The target was a bacterial DUF5655 domain-containing protein.

Target sequence: MRSIVEYLERVQILIKELSRVEIERYEEQVLSEERGNLRIRLRFFDNSLLEISEAIHIMKETFTWLSYRYHYQNPDGSIIFRYDNTPHHPDVDTYPDHKHVGESVINAARPGIEKVLSEVKEHIKSKG

Starting nanobody, numbered sequentially along the chain: EVQLVESGGGLVQAGGSLRLSCVASGINIEDNIMAWYRQPPGNERDWVATIGTRGSGKADSVKGRFTVSRDNAKNTLYLQMNSLEPEDTATYYCWDTFSRIWGQGTLVTVSS

Predicted complex (target, then binder):
Amino acid sequence: MRSIVEYLERVQILIKELSRVEIERYEEQVLSEERGNLRIRLRFFDNSLLEISEAIHIMKETFTWLSYRYHYQNPDGSIIFRYDNTPHHPDVDTYPDHKHVGESVINAARPGIEKVLSEVKEHIKSKG
Amino acid sequence: EVQLVESGGGLVQAGGSLRLSCVASGINIEDNIMAWYRQPPGNERDWVATIGTRGSGKADSVKGRFTVSRDNAKNTLYLQMNSLEPEDTATYYCWDTFSRIWGQGTLVTVSS
């Protein structure tokens, strides 16, 4: 089954299974069966912050992320990593998809929310 | 059957305060992620605040002025609105994020 609501339900399951996380924002907008927006803000127990934004369009049964931003930061606000598809970096092989690591920009395809959550968990574990 | 019933709206002068209530039935708000939205006249619904099991967040436009809270014993969600501005005029809706259930709304009018 390929609908915005089905995708959003899968995201809800991923978020509800998280432990030691405060949900500071959880906004869904179902604009049609083919269009939806998602904005989530998660505060982890170490006070790091993950912001998730997605704008999704289903075209001919294919999901297209018109925009996405997965931004992970330290408690002081400094960036740890960010994935987004803002077309500011035409020199990366994955254009417009890219990843910020600190001040650097590198090649990266869209990882999806599940892989971003795994990356955050690995980052937190490497500090402890 | 899940129902959310908002109340507490009304007419208030700029600088004033109101407390909105949302009484829930058919769900236990303690276990859910609840939110307040508002719809200004002629505009789309905008997110105002979210309260989860242990934490909360607010839109930048209401930080410092609005506080979301709940009373689990009464199964009631609250929105305390202080320092009200005419731009806060809207119908305010209670929202249960996971069941995707809206309340009927309560109108807040802030006069200058």

All structures and effects described here were computed, and none was confirmed by experiment.

## Round 1

The nanobody first received p.Ile33Val in CDR1 and p.Gly55Ala in CDR2. Ile33 had packed against target Ile23, while Gly55 grazed target Glu22 and Ile23. The pair came out behind in the prediction, with no reliable binding mode. Shortened hydrophobic reach or a constrained loop could have been responsible.

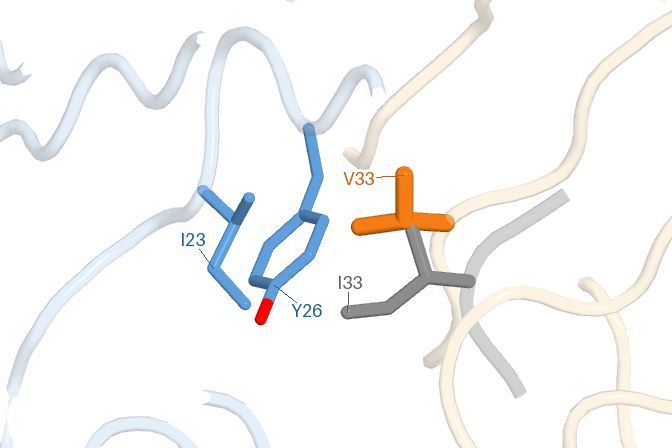
Mutation p.Ile33Val near target Ile23 and Tyr26, with the old side chain gray, the new one orange and target residues blue. Here and below, any dashes link polar atoms that lie close in one sampled model; some don't hold up in repeat predictions, and the text doesn't count them.

## Round 2

In CDR3, p.Arg100Ala removed an arginine that formed salt bridges with target Glu9 and Glu28. The variant was expected to be a weaker binder and could not be placed with confidence. This acidic patch probably needed the positive charge.

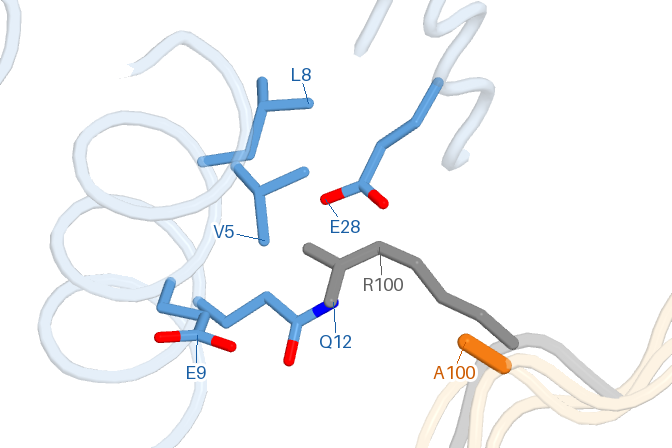
Mutation p.Arg100Ala on the earlier pose, near target Glu9 and Glu28.

## Round 3

CDR2's Ser56, which brushed target Ile23 and Glu24, was lengthened by p.Ser56Lys. The calculation favored this, making it the template. The lysine found no lasting partner, but the pose shifted: binder Asp31 gained a backbone hydrogen bond to target Lys16, and Ile33 and Trp47 reached target Tyr26 and Glu27, respectively. Binder Tyr37 lost target Glu27, and Arg100 its bridge to target Glu9. The benefit was presumably indirect.

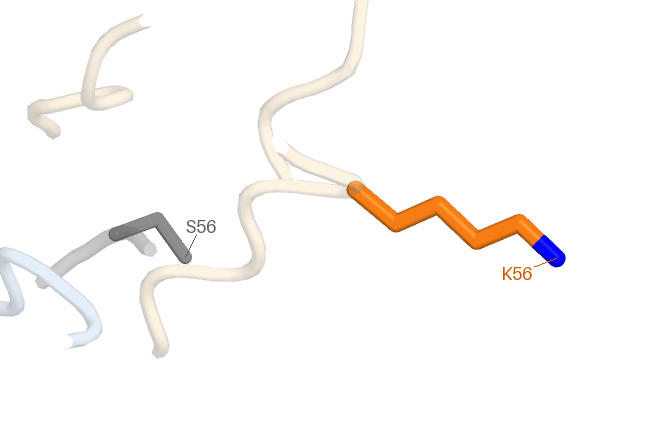
Mutation p.Ser56Lys, with the old binder laid onto the new pose.

## Round 4

Next, p.Ile29Val trimmed a CDR1 residue with no stable target contact. It was predicted to be harmless but was not adopted. Valine also stayed clear of the target, although framework Tyr37 regained its packing on target Glu27.

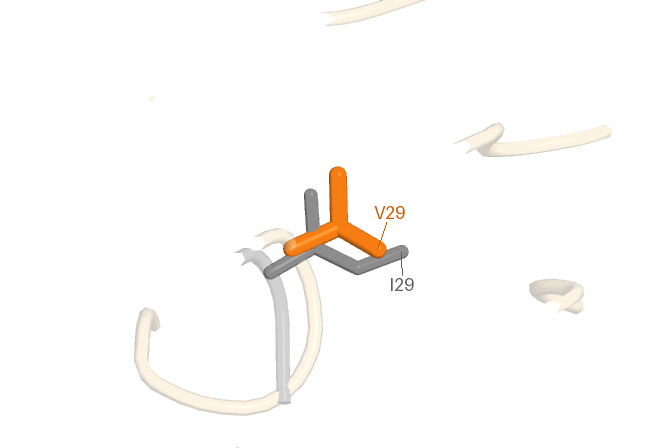
Mutation p.Ile29Val, with no target residue close enough to draw.

## Round 5

Binder Ile33, now resting against target Lys16, Ile23 and Tyr26, was exchanged through p.Ile33Leu. The prediction came out level, and the template stood. In a shifted pose, leucine kept target Ile23 and Tyr26, while binder residues 31, 33 and 53 let go of target Lys16. A similarly sized hydrocarbon apparently sufficed.

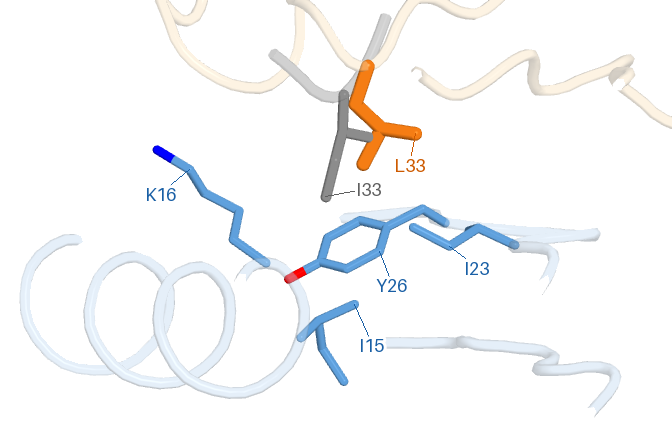
Mutation p.Ile33Leu among target Ile15, Lys16, Ile23 and Tyr26.

## Round 6

In CDR3, p.Thr97Gln replaced a threonine with a backbone hydrogen bond to target Gln12. The calculation strongly disfavored it, and no convincing pose emerged. Glutamine may have been too long to sit against the target's helix.

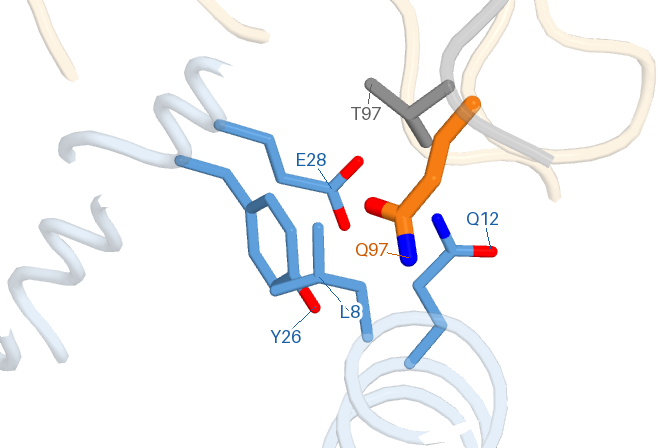
Mutation p.Thr97Gln on the earlier pose, near target Gln12 and Tyr26.

## Round 7

Binder Lys58, at the end of CDR2, had a backbone hydrogen bond to target Glu22 before p.Lys58Pro. Predicted binding hardly changed, and lysine was retained. Proline made no consistent contact, suggesting that the bond was dispensable.

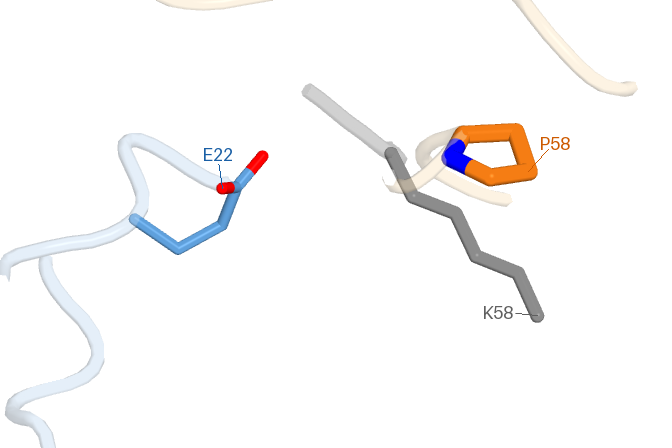
Mutation p.Lys58Pro beside target Glu22.

## Round 8

This round combined p.Asp31Leu in CDR1 with the reversion p.Lys56Ser. Asp31 had its backbone hydrogen bond to target Lys16, whereas Lys56 had no regular partner. The pair came out ahead in the prediction and became the template.

Leu31 only skimmed target Lys16, but CDR2 now paired backbone to backbone with the target's strand: Arg54 and Ser56 with target Ile23, and Gly57 with target Glu24. Binder Tyr37 recovered target Glu27, while Thr50, Thr53 and Arg100 lost some packing. The strand pairing plausibly explained the gain, though neither mutation could be credited alone.

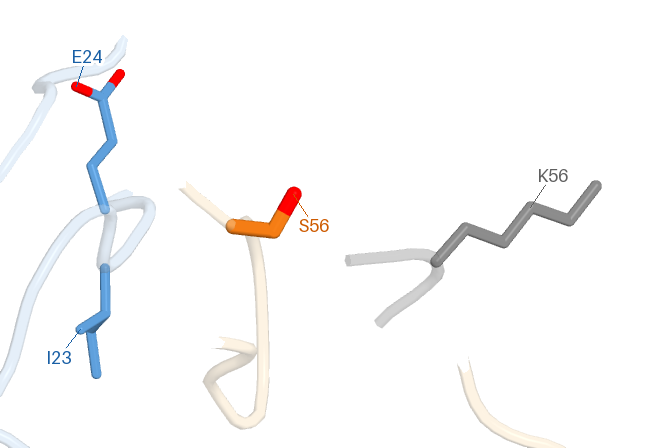
Mutation p.Lys56Ser near target Ile23 and Glu24, with the old binder laid onto the new pose.

## Round 9

Both positions changed again with p.Leu31Ile and p.Ser56Thr, replacing the leucine that skimmed target Lys16 and the serine bonded to target Ile23. A much weaker binder was expected, and its placement was uncertain. Both new side chains branch close to the backbone, and either might have distorted its loop.

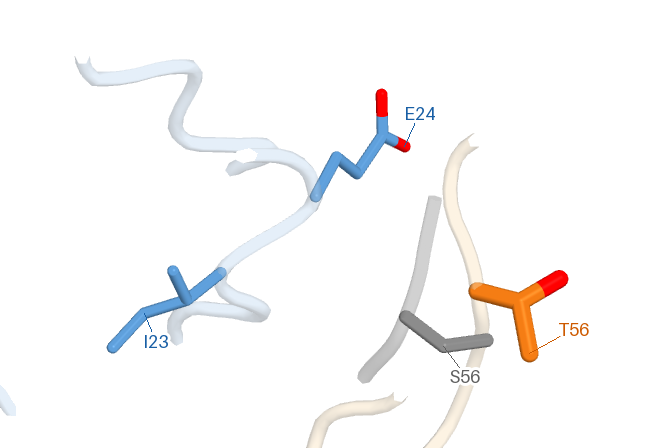
Mutation p.Ser56Thr beside target Ile23 and Glu24.

## Round 10

With p.Gly55Lys, a long side chain entered CDR2 where glycine lightly touched target Glu22 and Ile23. This was predicted to be very harmful, leaving no dependable pose despite the nearby negative charge. Glycine may have permitted a backbone conformation that other residues resist, consistent with round 1.

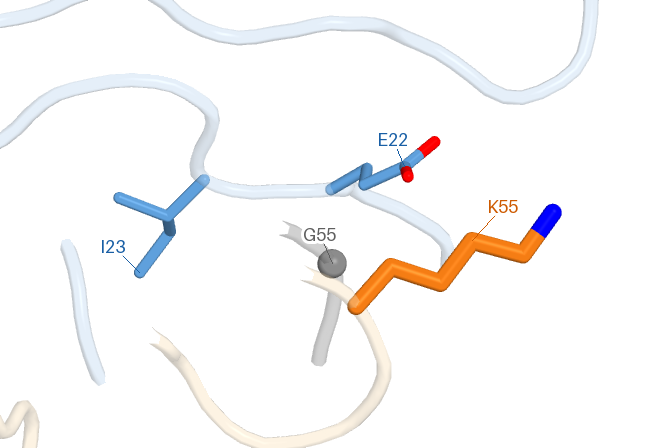
Mutation p.Gly55Lys beside target Glu22 and Ile23.

## Round 11

CDR3's Phe98, by now only grazing target Gln12, was shortened by p.Phe98Val. The variant was expected to be a stronger binder and was carried forward. Valine lightly touched target Gln12 and Lys16, and binder Ile33 gained packing on that lysine. Removing the ring perhaps let CDR1 settle against the helix.

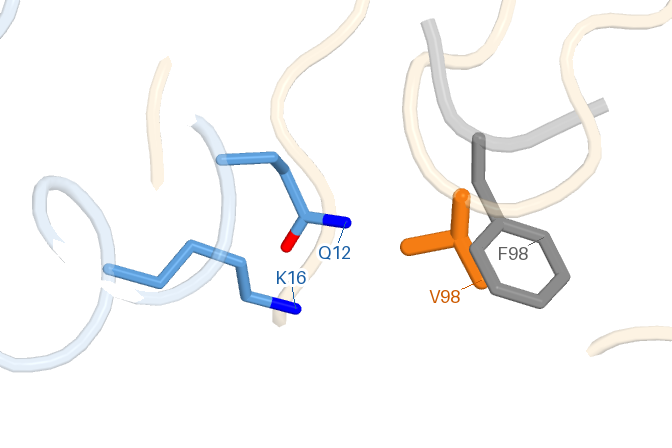
Mutation p.Phe98Val near target Gln12 and Lys16.

## Round 12

The mutation p.Ile33Gln put an amide where binder Ile33 packed against target Lys16, Ile23 and Tyr26. It fell far behind in the prediction, without a trustworthy pose. Given leucine's tolerance, burying a polar group against this largely hydrophobic surface was the likely problem.

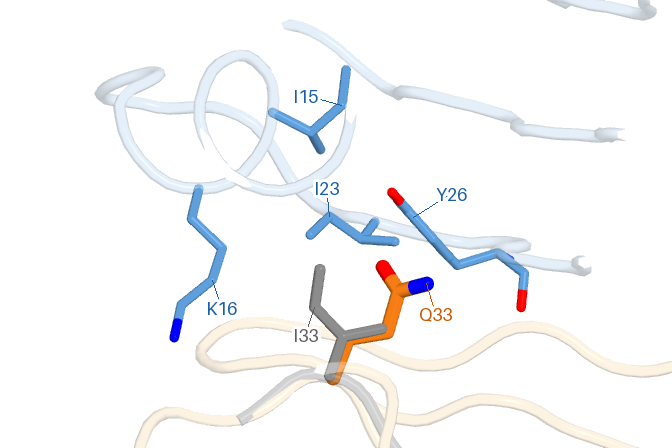
Mutation p.Ile33Gln on the earlier pose, among target Ile15, Lys16, Ile23 and Tyr26.

## Round 13

Here p.Leu31Phe accompanied p.Thr50Gly. Binder Leu31 had a backbone hydrogen bond to target Lys16; Thr50, in CDR2, packed on target Glu24 and Arg25 and hydrogen-bonded to the target's Tyr26 backbone. The calculation disfavored the pair. Neither replacement held a contact, so either loss could have mattered.

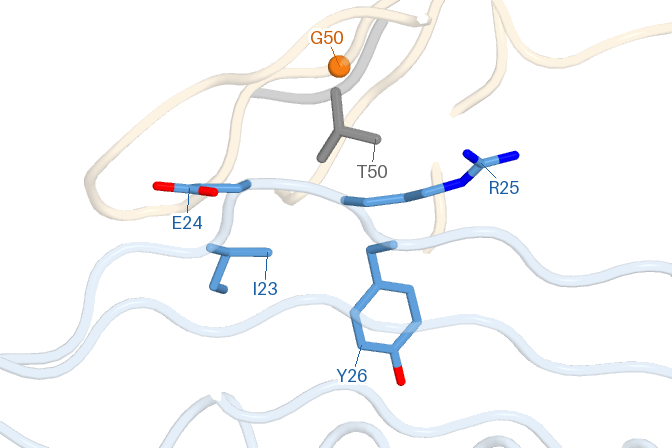
Mutation p.Thr50Gly opposite target Ile23, Glu24, Arg25 and Tyr26.

## Round 14

The binder's salt bridges to target Glu9 and Glu28 were altered by p.Arg100His. The variant was expected to bind far more weakly, and no clear docking mode remained. Histidine is shorter and mostly neutral, so, like alanine, it probably could not satisfy the glutamates.

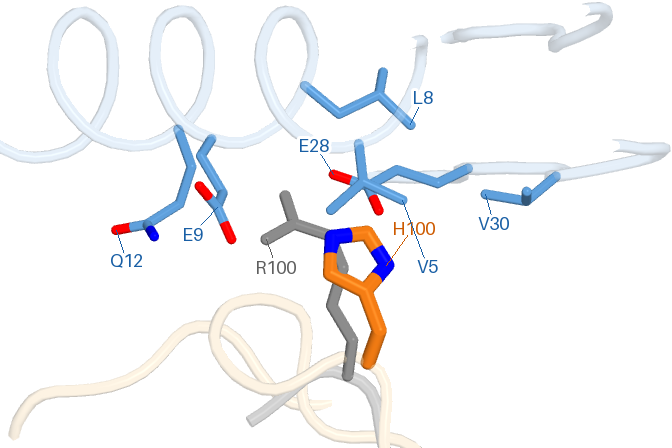
Mutation p.Arg100His on the earlier pose, near target Glu9 and Glu28.

## Round 15

Two binder hydroxyls were removed by p.Ser56Ile and p.Thr97Val. Ser56 had paired with target Ile23 through its backbone, and Thr97 had packed on target Gln12. Together they were predicted to be very harmful, with the pose unresolved. Branching at 56, as in round 9, or lost polarity at 97 might have been the cause.

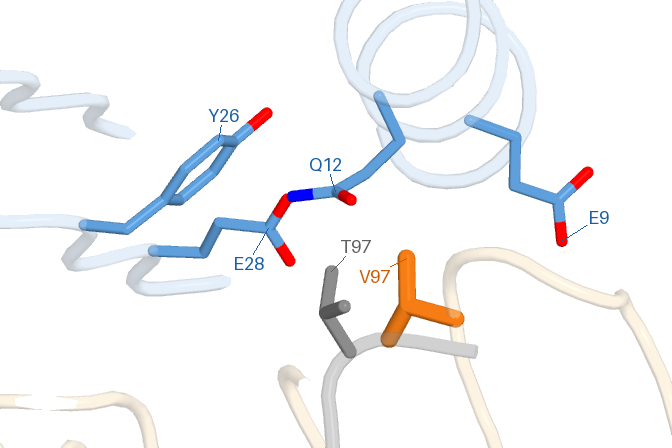
Mutation p.Thr97Val near target Glu9, Gln12, Tyr26 and Glu28.

## Round 16

On the current template, p.Ile29Val was tried again, with Ile29 still making no sustained target contact. This time it came out ahead in the prediction and was kept. Valine stayed out of the interface, but binder Asn32 gained a hydrogen bond to target Lys16, while Arg100 lost its bridge to target Glu9. The contrast with round 4 suggested an effect on CDR1 shape that depended on the intervening mutations.

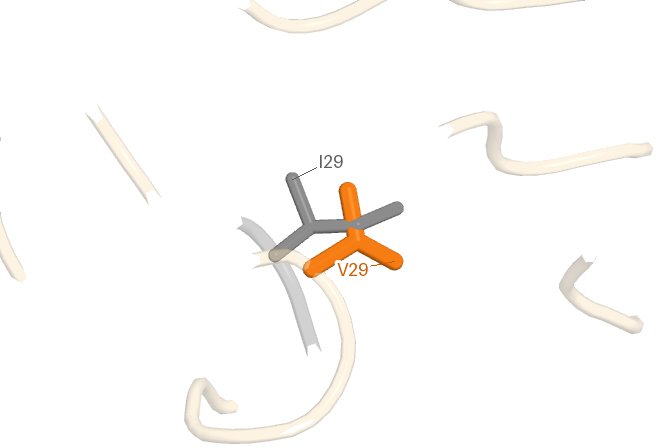
Mutation p.Ile29Val, again with no target residue near enough to show.

## Round 17

The mutations p.Asn32Asp and p.Arg54Tyr came together. Binder Asn32 had hydrogen-bonded to target Lys16, while Arg54 packed on target Glu22 and paired with the target's Ile23 backbone. The calculation strongly disfavored the combination and gave no credible pose. Aspartate might have suited the lysine, but the pair also made the binder more negative opposite a glutamate-rich strand; their effects could not be separated.

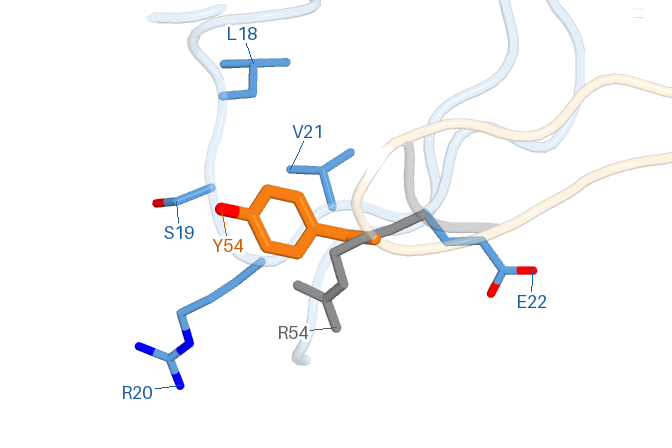
Mutation p.Arg54Tyr near target Arg20, Val21 and Glu22.

## Round 18

The reversion p.Val98Phe restored the ring where binder Val98 just brushed target Lys16. It came out far behind in the prediction. Phenylalanine packed on target Gln12, Lys16 and Tyr26, and binder Arg100 regained target Glu9, but CDR1's Leu31, Asn32 and Ile33 all lost their hold on target Lys16. The ring seemed to compete with CDR1, echoing round 11.

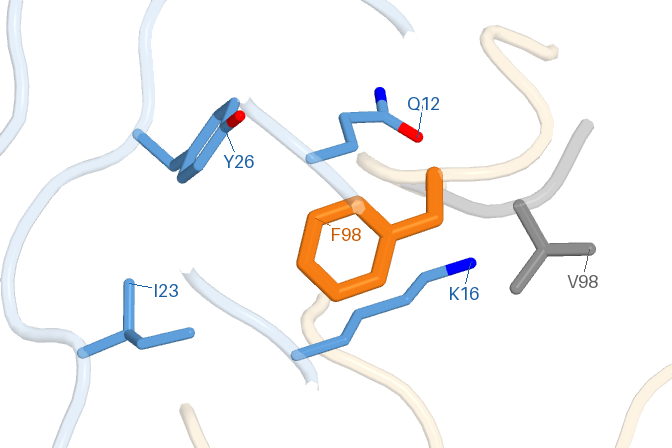
Mutation p.Val98Phe near target Gln12, Lys16, Ile23 and Tyr26, with the old binder laid onto the new pose.

## The final design

The best design was the round 16 template, carrying p.Ile29Val, p.Asp31Leu and p.Phe98Val. It had a confidently modelled interface and was expected to be a much stronger binder than the start.

Final sequence: EVQLVESGGGLVQAGGSLRLSCVASGINVELNIMAWYRQPPGNERDWVATIGTRGSGKADSVKGRFTVSRDNAKNTLYLQMNSLEPEDTATYYCWDTVSRIWGQGTLVTVSS

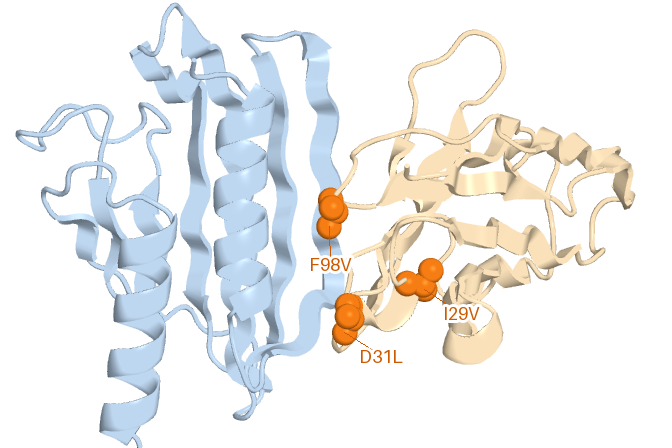
The final complex, with the target pale blue, the binder pale orange and the changed side chains as orange spheres.

Against this target, the predictions favored a binder that gripped both helix and strand. CDR2 paired its backbone with target Ile23 and Glu24, while binder Tyr37, Trp47, Thr50 and Trp95 covered the strand from target Arg25 to Glu28. Binder position 33 needed isoleucine or leucine against target Ile23 and Tyr26, and position 100 arginine opposite target Glu28. Compact Thr97 suited target Gln12, and valine at 98 appeared to leave room for CDR1 to engage target Lys16.

The calculations argued against glutamine at binder position 33 or 97, alanine or histidine at 100, phenylalanine at 98 and replacing Gly55. Branched residues at 56 also looked risky, though they were tested only alongside other mutations.